Q: A phenylalanine sits on a loop of the target, a DUF1850 domain-containing protein from Bacillota, beside strands rich in hydrophobic side chains.

The target reads: MIIAAAVVVLPRSGYYLTLRNRDTGEVYARYKMGEGDRFSVTFIHSVNKYPLTDTYEIENKTIYVEETTYCSFGAGVQTELNPGETLSKVYIDRPDYQGWAMVIGNIHQDRTNVGYIVGTVSDHVLNVNGEDVSLRDLCGKNAPVRFNYEFWLV

The starting minibinder, 81 residues long, reads: SNEFFAGYSPEELGKMLKQIVNIVKYDPEGPTVDVPKRVVKLLIRALRDHPEEIQKLKDEDEKSREIIEELMKEVEEEENQ

Predicted structure:
């Protein structure tokens, strides 16, 4: 009975998407997320100079990459890439890109070591819980950021 | 022959090939590492009748040549199964 009461009075306890410095373990932020929730990271590819977006989903307490979007790469009729994976197109109307983009969807690959090095020239932008978050502002330029999905008692 | 790329000129497909090869070349440890390689193979198939466009990219640098030659070999193996 005591354990059940303690759980009820700690409403912020639960599973979080946590952003950490890969090398030091410093926690930059936590975002409460549940099964089926998605987050994405968008950045400008340093050589191609076009936006690239990776989209992730929480499934079975695990981060899966589900979609990737390549701007400046428009393509034709929808097809299947691998069994179950889709190759399609979408029109992107962004300040930094207006045009067709190639979308590879239903990737469904485990990404227990999701990480990025935050850009020094262009930003990495996290979209989580409906909000855009500048990783440059949150973590600093050139920060080695690791994403984990983990339980927190807060 | 690939419907996904229908309506693009060989030159446009060659530019697309270059962009995706750059992703393979510069982000080999990325979260979607196998996905760009599969797209390169699709573009290699689409450019089957235009080997000159693939050759242009192979001639640009050694690393692009290595990536393309490896993936062309994989395409050939997959078509012989």
């Amino acid at each position: 009975m005591i354990i059940a009461a303690a759980v009820v009075v700690l409403p912020r306890s639960g599973y979080y998407l946590t952003l950490r410095n890969r090398d030091t373990g410093e926690v930059y932020a936590r975002y409460k997320m549940g099964e089926g929730d998605r987050f994405s990271v968008t950045f400008i590819h340093s050589v191609n100079k076009y936006p690239l977006t990776d989209t992730y989903e929480i499934e079975n307490k695990t981060i899966y990459v589900e979609e990737t979007t390549y701007c400046s790469f428009g393509a034709g009729v929808q097809t299947e890439l691998n069994p179950g994976e889709t190759l399609s197109k979408v029109y992107i109307d962004r300040p930094d890109y207006q045009g067709w983009a190639m979308v590879i969807g239903n990737i469904h690959q485990d990404r227990t070591n999701v990480g990025y090095i935050v850009g020094t020239v262009s930003d990495h932008v996290l979209n989580v819980n409906g909000e855009d978050v500048s990783l440059r502002d949150l973590c600093g330029k050139n920060a080695p950021v690791r994403f984990n999905y983990e339980f927190w008692l807060v | 022959s690939n419907e996904f790329f229908a309506g693009y000129s060989p030159e446009e497909l060659g530019k697309m090939l270059k962009q995706i090869v750059n992703i393979v070349k510069y982000d080999p440890e990325g979260p979607t590492v196998d996905v760009p390689k599969r797209v390169v193979k699709l573009l290699i198939r689409a450019l089957r009748d235009h080997p000159e466009e693939i050759q242009k990219l192979k001639d640009e640098d050694e690393k692009s040549r290595e990536i393309i030659e490896e993936l062309m070999k994989e395409v050939e193996e997959e078509e012989n199964q």

How do they meet?

A: The binder's first helix lies against that residue, target Phe73, and nearby Tyr70. Its second helix covers target Leu81, Met102 and Ile104. All structures and binding outcomes here come from computation, not measurement. Each step changes the incumbent, the best binder so far.

Q: The first step is V35I+R38S. Binder Val35 touches target Ile104 and Ile107, while Arg38 rests on Leu81 and Asn82 and forms a salt bridge with Glu85. What happens?

A: Predicted binding is far weaker, and no reliable pose emerges. Crowding at 35 or lost contacts at 38 could be responsible. The starting design stays.

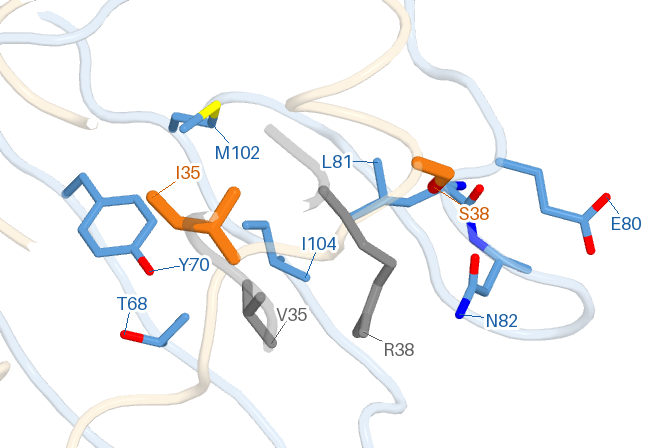
V35I+R38S overlaid on the earlier pose near target Leu81 and Ile104, with old side chains gray, new ones orange and target residues blue. Here and below, any dashes link polar atoms that lie close in one sampled model; the discussion ignores those that don't recur across predictions.

Q: And Y8F+Y26N? Binder Tyr8 hydrogen-bonds to the backbone of target Gly74 and Ala75, and Tyr26 leans on Val47.

A: The pair weakens predicted binding and is dropped. The pose is uncertain, but Phe lacks the hydroxyl for those bonds, and Asn offers less hydrophobic surface. Either might matter.

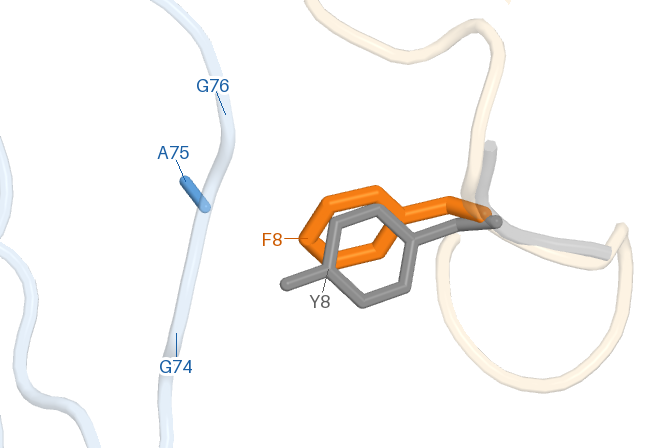
Y8F overlaid on the earlier pose beside target Gly74, Ala75 and Gly76.

Q: In F4Y+P31Q, binder Phe4 starts against target Ala75, Leu87, Ser88 and Met102, with a backbone bond to Gly76. Pro31 touches Tyr56, and its backbone bonds to Arg111.

A: Predicted binding is much weaker, so neither is kept. No dependable pose results. The added hydroxyl may fit poorly, or the binder's loop may need proline's rigidity.

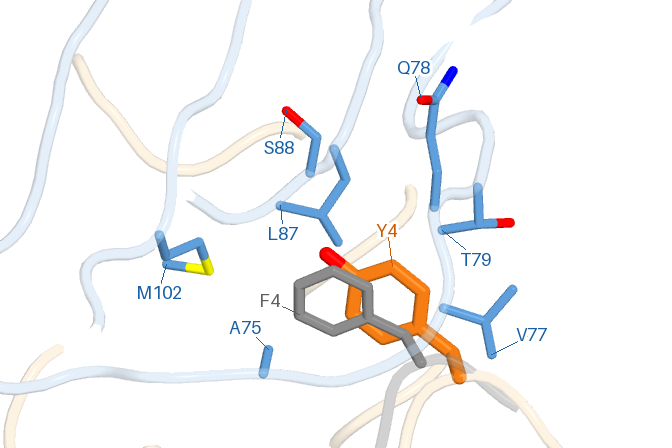
F4Y overlaid on the earlier pose among target Ala75, Leu87 and Met102.

Q: What about I23G+L43I? Binder Ile23 sits on target Leu52 and Tyr70, and Leu43 has no lasting target contact.

A: This is rejected, with far weaker predicted binding and no trustworthy pose. Glycine removes a hydrophobic side chain and tends to destabilize helices, a plausible cause, though L43I may contribute.

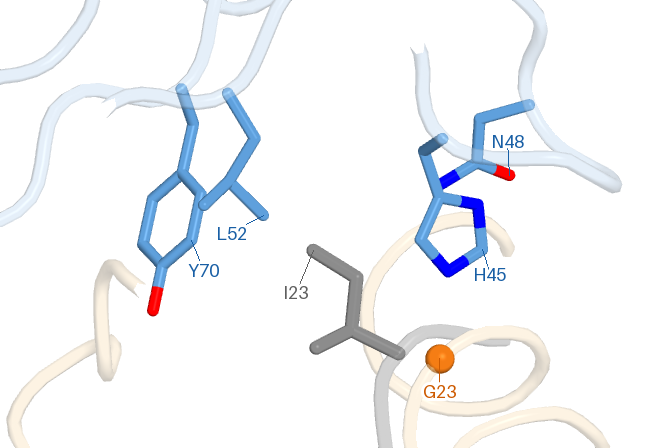
I23G overlaid on the earlier pose by target Leu52 and Tyr70.

Q: F4L+P31S revisits binder Phe4, against target Leu87 and Met102, and Pro31, against Tyr56. How does it fare?

A: Predicted binding is weaker, and the incumbent holds. The placement is again uncertain. Both pairs that replace Pro31 lose, hinting that it shapes the loop, but both also alter position 4.

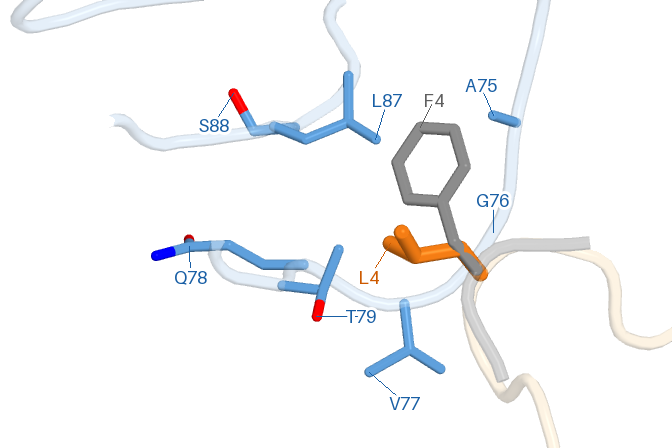
F4L overlaid on the earlier pose near target Ala75, Val77 and Leu87.

Q: Next is I20M. Binder Ile20 lies against target Tyr70 and Phe73.

A: Predicted binding is stronger, making this the incumbent. Met20 keeps both aromatic partners and reaches target Met102, probably because it is longer and more flexible. Elsewhere, binder Thr32 gains a hydrogen bond to target Asp54, and binder Asp34 a salt bridge to Arg111.

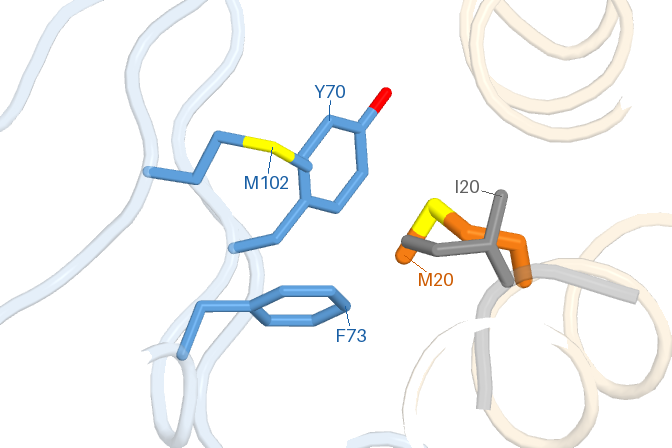
I20M with target Tyr70, Phe73 and Met102.

Q: What does D34E do, given that bridge between binder Asp34 and target Arg111?

A: It makes predicted binding far weaker, so Asp34 stays. Glu34 has the same charge yet only grazes Arg111. Its extra length may fit poorly, though the contacts don't fully explain so large a drop.

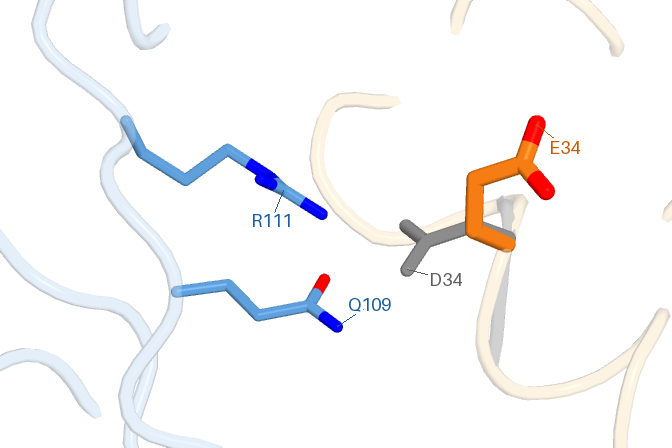
D34E beside target Gln109 and Arg111.

Q: And R38F, where binder Arg38 pairs with target Glu85?

A: Weaker predicted binding rules it out. Phe38 finds no consistent partner, suggesting that an aromatic ring is a poor match for this partly polar edge.

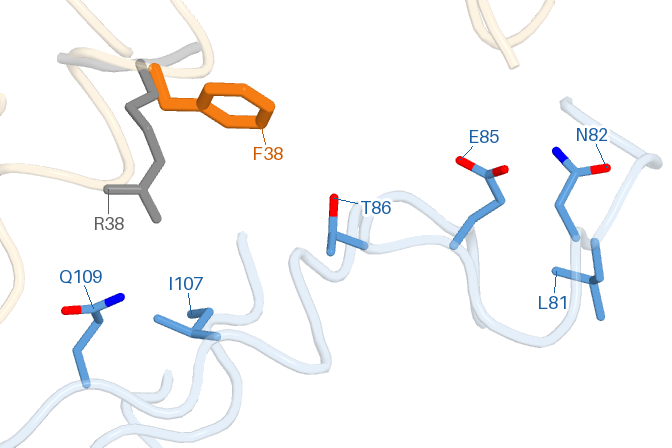
R38F near target Leu81, Asn82 and Glu85.

Q: In E3A+G30H, binder Glu3 only brushes target Val77, and Gly30 has no regular contact. What follows?

A: Predicted binding is stronger, and both changes carry forward. His30 nestles against target Phe43, Leu52 and Tyr116 and hydrogen-bonds to Asp54. Ala3 makes no stable contact, and binder Phe4 leaves target Met102. A polar ring filling unused space is the likelier explanation, although neither change appears alone.

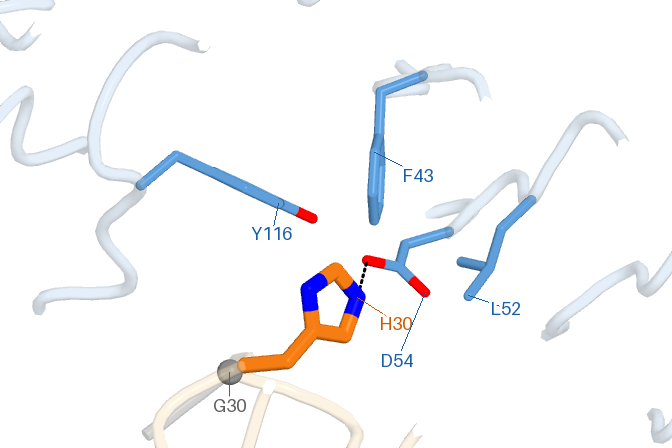
G30H among target Phe43, Leu52, Asp54 and Tyr116.

Q: V39Y replaces binder Val39, which touches target Met102 and Ile104.

A: Predicted binding becomes much weaker, and Val39 remains. Tyr39 meets target Phe73 and Thr79 instead, while binder Tyr8 loses its bond to the target's Ala75 backbone. The ring seems too large for valine's niche.

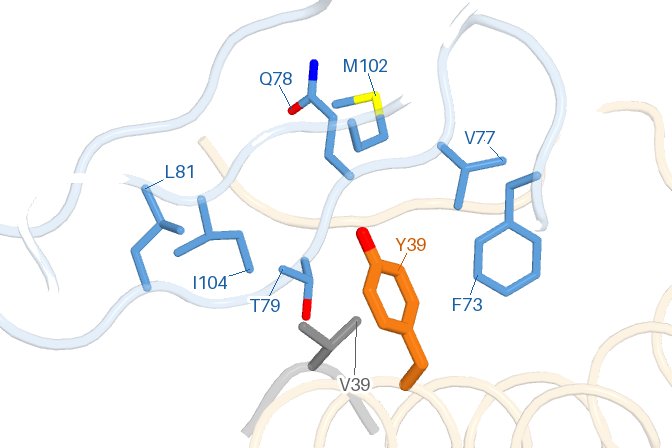
V39Y with target Phe73, Thr79, Met102 and Ile104.

Q: How about N22S+V39E? Binder Asn22 hydrogen-bonds to target Asn48, and Val39 occupies that same niche.

A: The pair is discarded, as predicted binding is far weaker. Ser22 keeps the bond, but Glu39 turns to hydrogen-bond with target Tyr70 and Ser72, and the binder shifts. A charge in a hydrophobic spot is the likelier culprit.

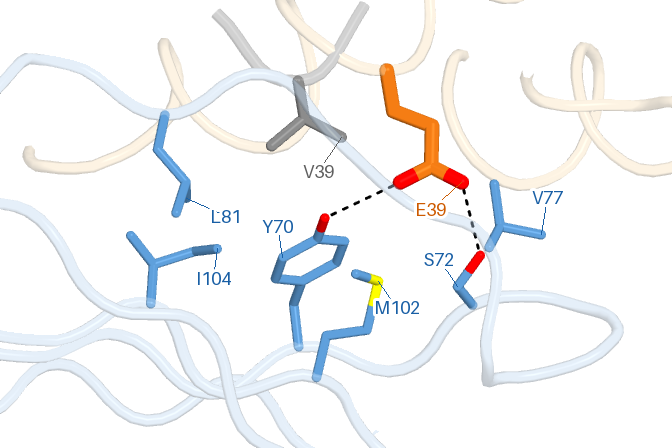
V39E near target Tyr70, Ser72, Met102 and Ile104.

Q: D34R reverses the charge of binder Asp34, the partner of target Arg111.

A: Much weaker binding is predicted, with no convincing pose, so the incumbent stands. Repulsion between the arginines is plausible, and both longer replacements at 34 fare badly.

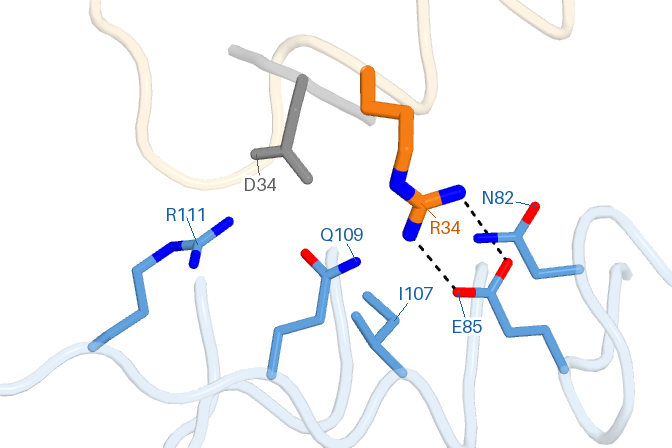
D34R near target Gln109 and Arg111.

Q: For F4M+P36W, binder Phe4 now rests on target Thr79, and Pro36 on Tyr70. What is the result?

A: Predicted binding is stronger, giving a new incumbent. Met4 touches target Val77, Thr79 and Leu87. Trp36 spreads across Leu52, Thr68, Thr69, Tyr70, Met102 and Ile104, and hydrogen-bonds to Thr68. Binder Gln19 gains a bond to target Tyr70, while binder Tyr8 loses Ala75. Broader hydrophobic coverage probably helps, though the credit cannot be divided.

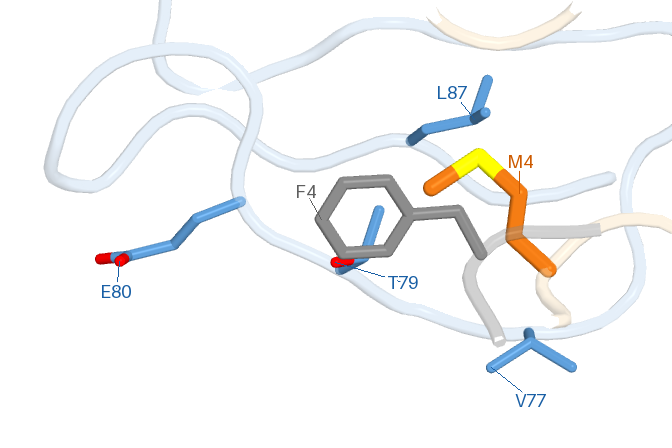
F4M beside target Val77, Thr79 and Leu87.

Q: And M4V+R38Q? Binder Met4 has those three partners, while Arg38 meets target Asn82 and Glu85.

A: This weakens predicted binding and is set aside. Val4 keeps only Thr79 of the three, adding a backbone bond to target Gly76. Gln38 lies on Leu81 without a salt bridge. Shorter reach at either position may be the cost.

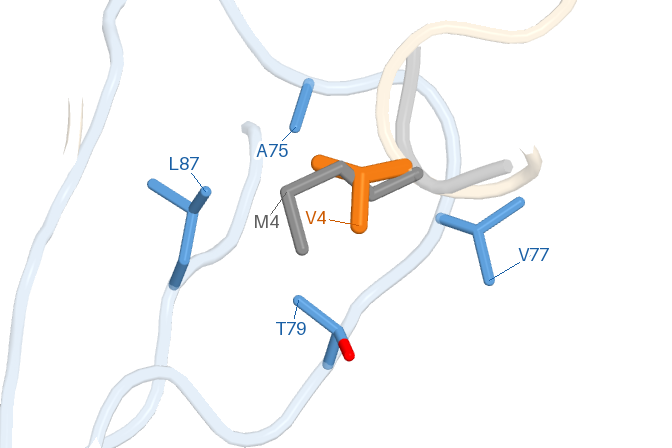
M4V with target Val77, Thr79 and Leu87.

Q: Consider Q19K+H30I. Binder Gln19 hydrogen-bonds to target Asn48, Tyr70 and Ser72 and touches Tyr50 and Phe73. His30 bonds to Asp54 from its hydrophobic pocket.

A: Predicted binding is far weaker, so both are declined. Lys19 retains only Asn48 and Ser72. Ile30 still fills the pocket but cannot bond to Asp54. Lost polar pairing at either site may explain it.

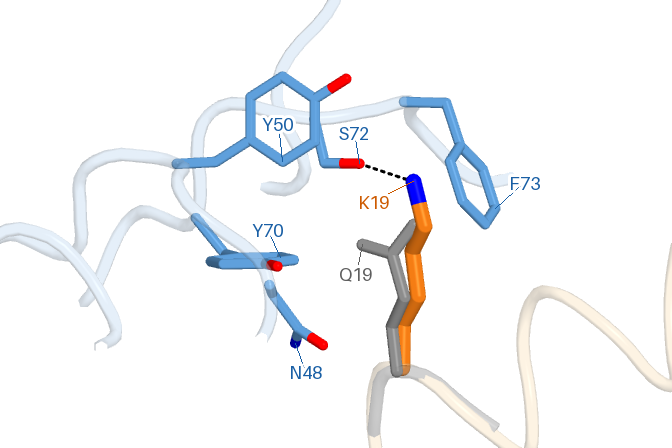
Q19K among target Asn48, Tyr50, Tyr70, Ser72 and Phe73.

Q: What of Q19E+R38N, starting from that same Gln19 network and binder Arg38's bridge to target Glu85?

A: Predicted binding is essentially unchanged, and the incumbent stays. Glu19, shaped like glutamine, preserves the network. Asn38 scarcely reaches target Asn82, and binder Asp34 loses its bridge to Arg111. Both bridges may be dispensable here, unless Glu19 compensates.

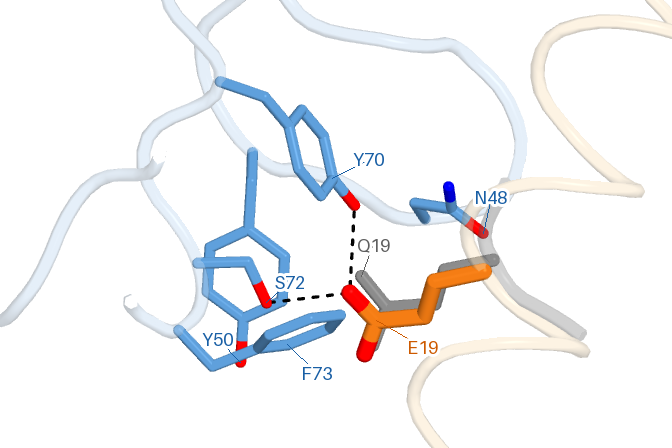
Q19E among target Asn48, Tyr50, Tyr70, Ser72 and Phe73.

Q: Which design is best overall?

A: The one carrying E3A+F4M+I20M+G30H+P36W, with a confidently modelled interface and far stronger predicted binding than the start.

Its sequence is: SNAMFAGYSPEELGKMLKQMVNIVKYDPEHPTVDVWKRVVKLLIRALRDHPEEIQKLKDEDEKSREIIEELMKEVEEEENQ

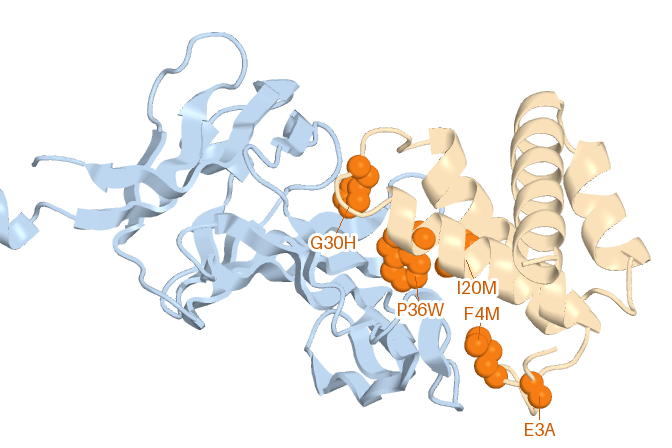
The final complex, with the target pale blue, the binder pale orange and changed side chains as orange spheres.

Q: What does this target want from a binder?

A: The predictions favor hydrophobic coverage edged with well-placed hydrogen bonds. On the binder, that means Met20 and Ile23 against target Tyr70, Trp36 across the strands, small Val39 by Ile104, and flexible Met4 near Leu87. Among polar groups, they favor Gln or Glu at 19 by target Tyr70 and Ser72, His30 by Asp54, and short Asp34 by Arg111. Only positions 20, 34, 38 and 39 are changed alone, so the other preferences are less certain.

They disfavor bulk or charge at 39, longer or positive side chains at 34, and an aromatic ring at 38. More tentatively, they argue against glycine at 23 and against giving up Pro31 or Tyr8's hydroxyl.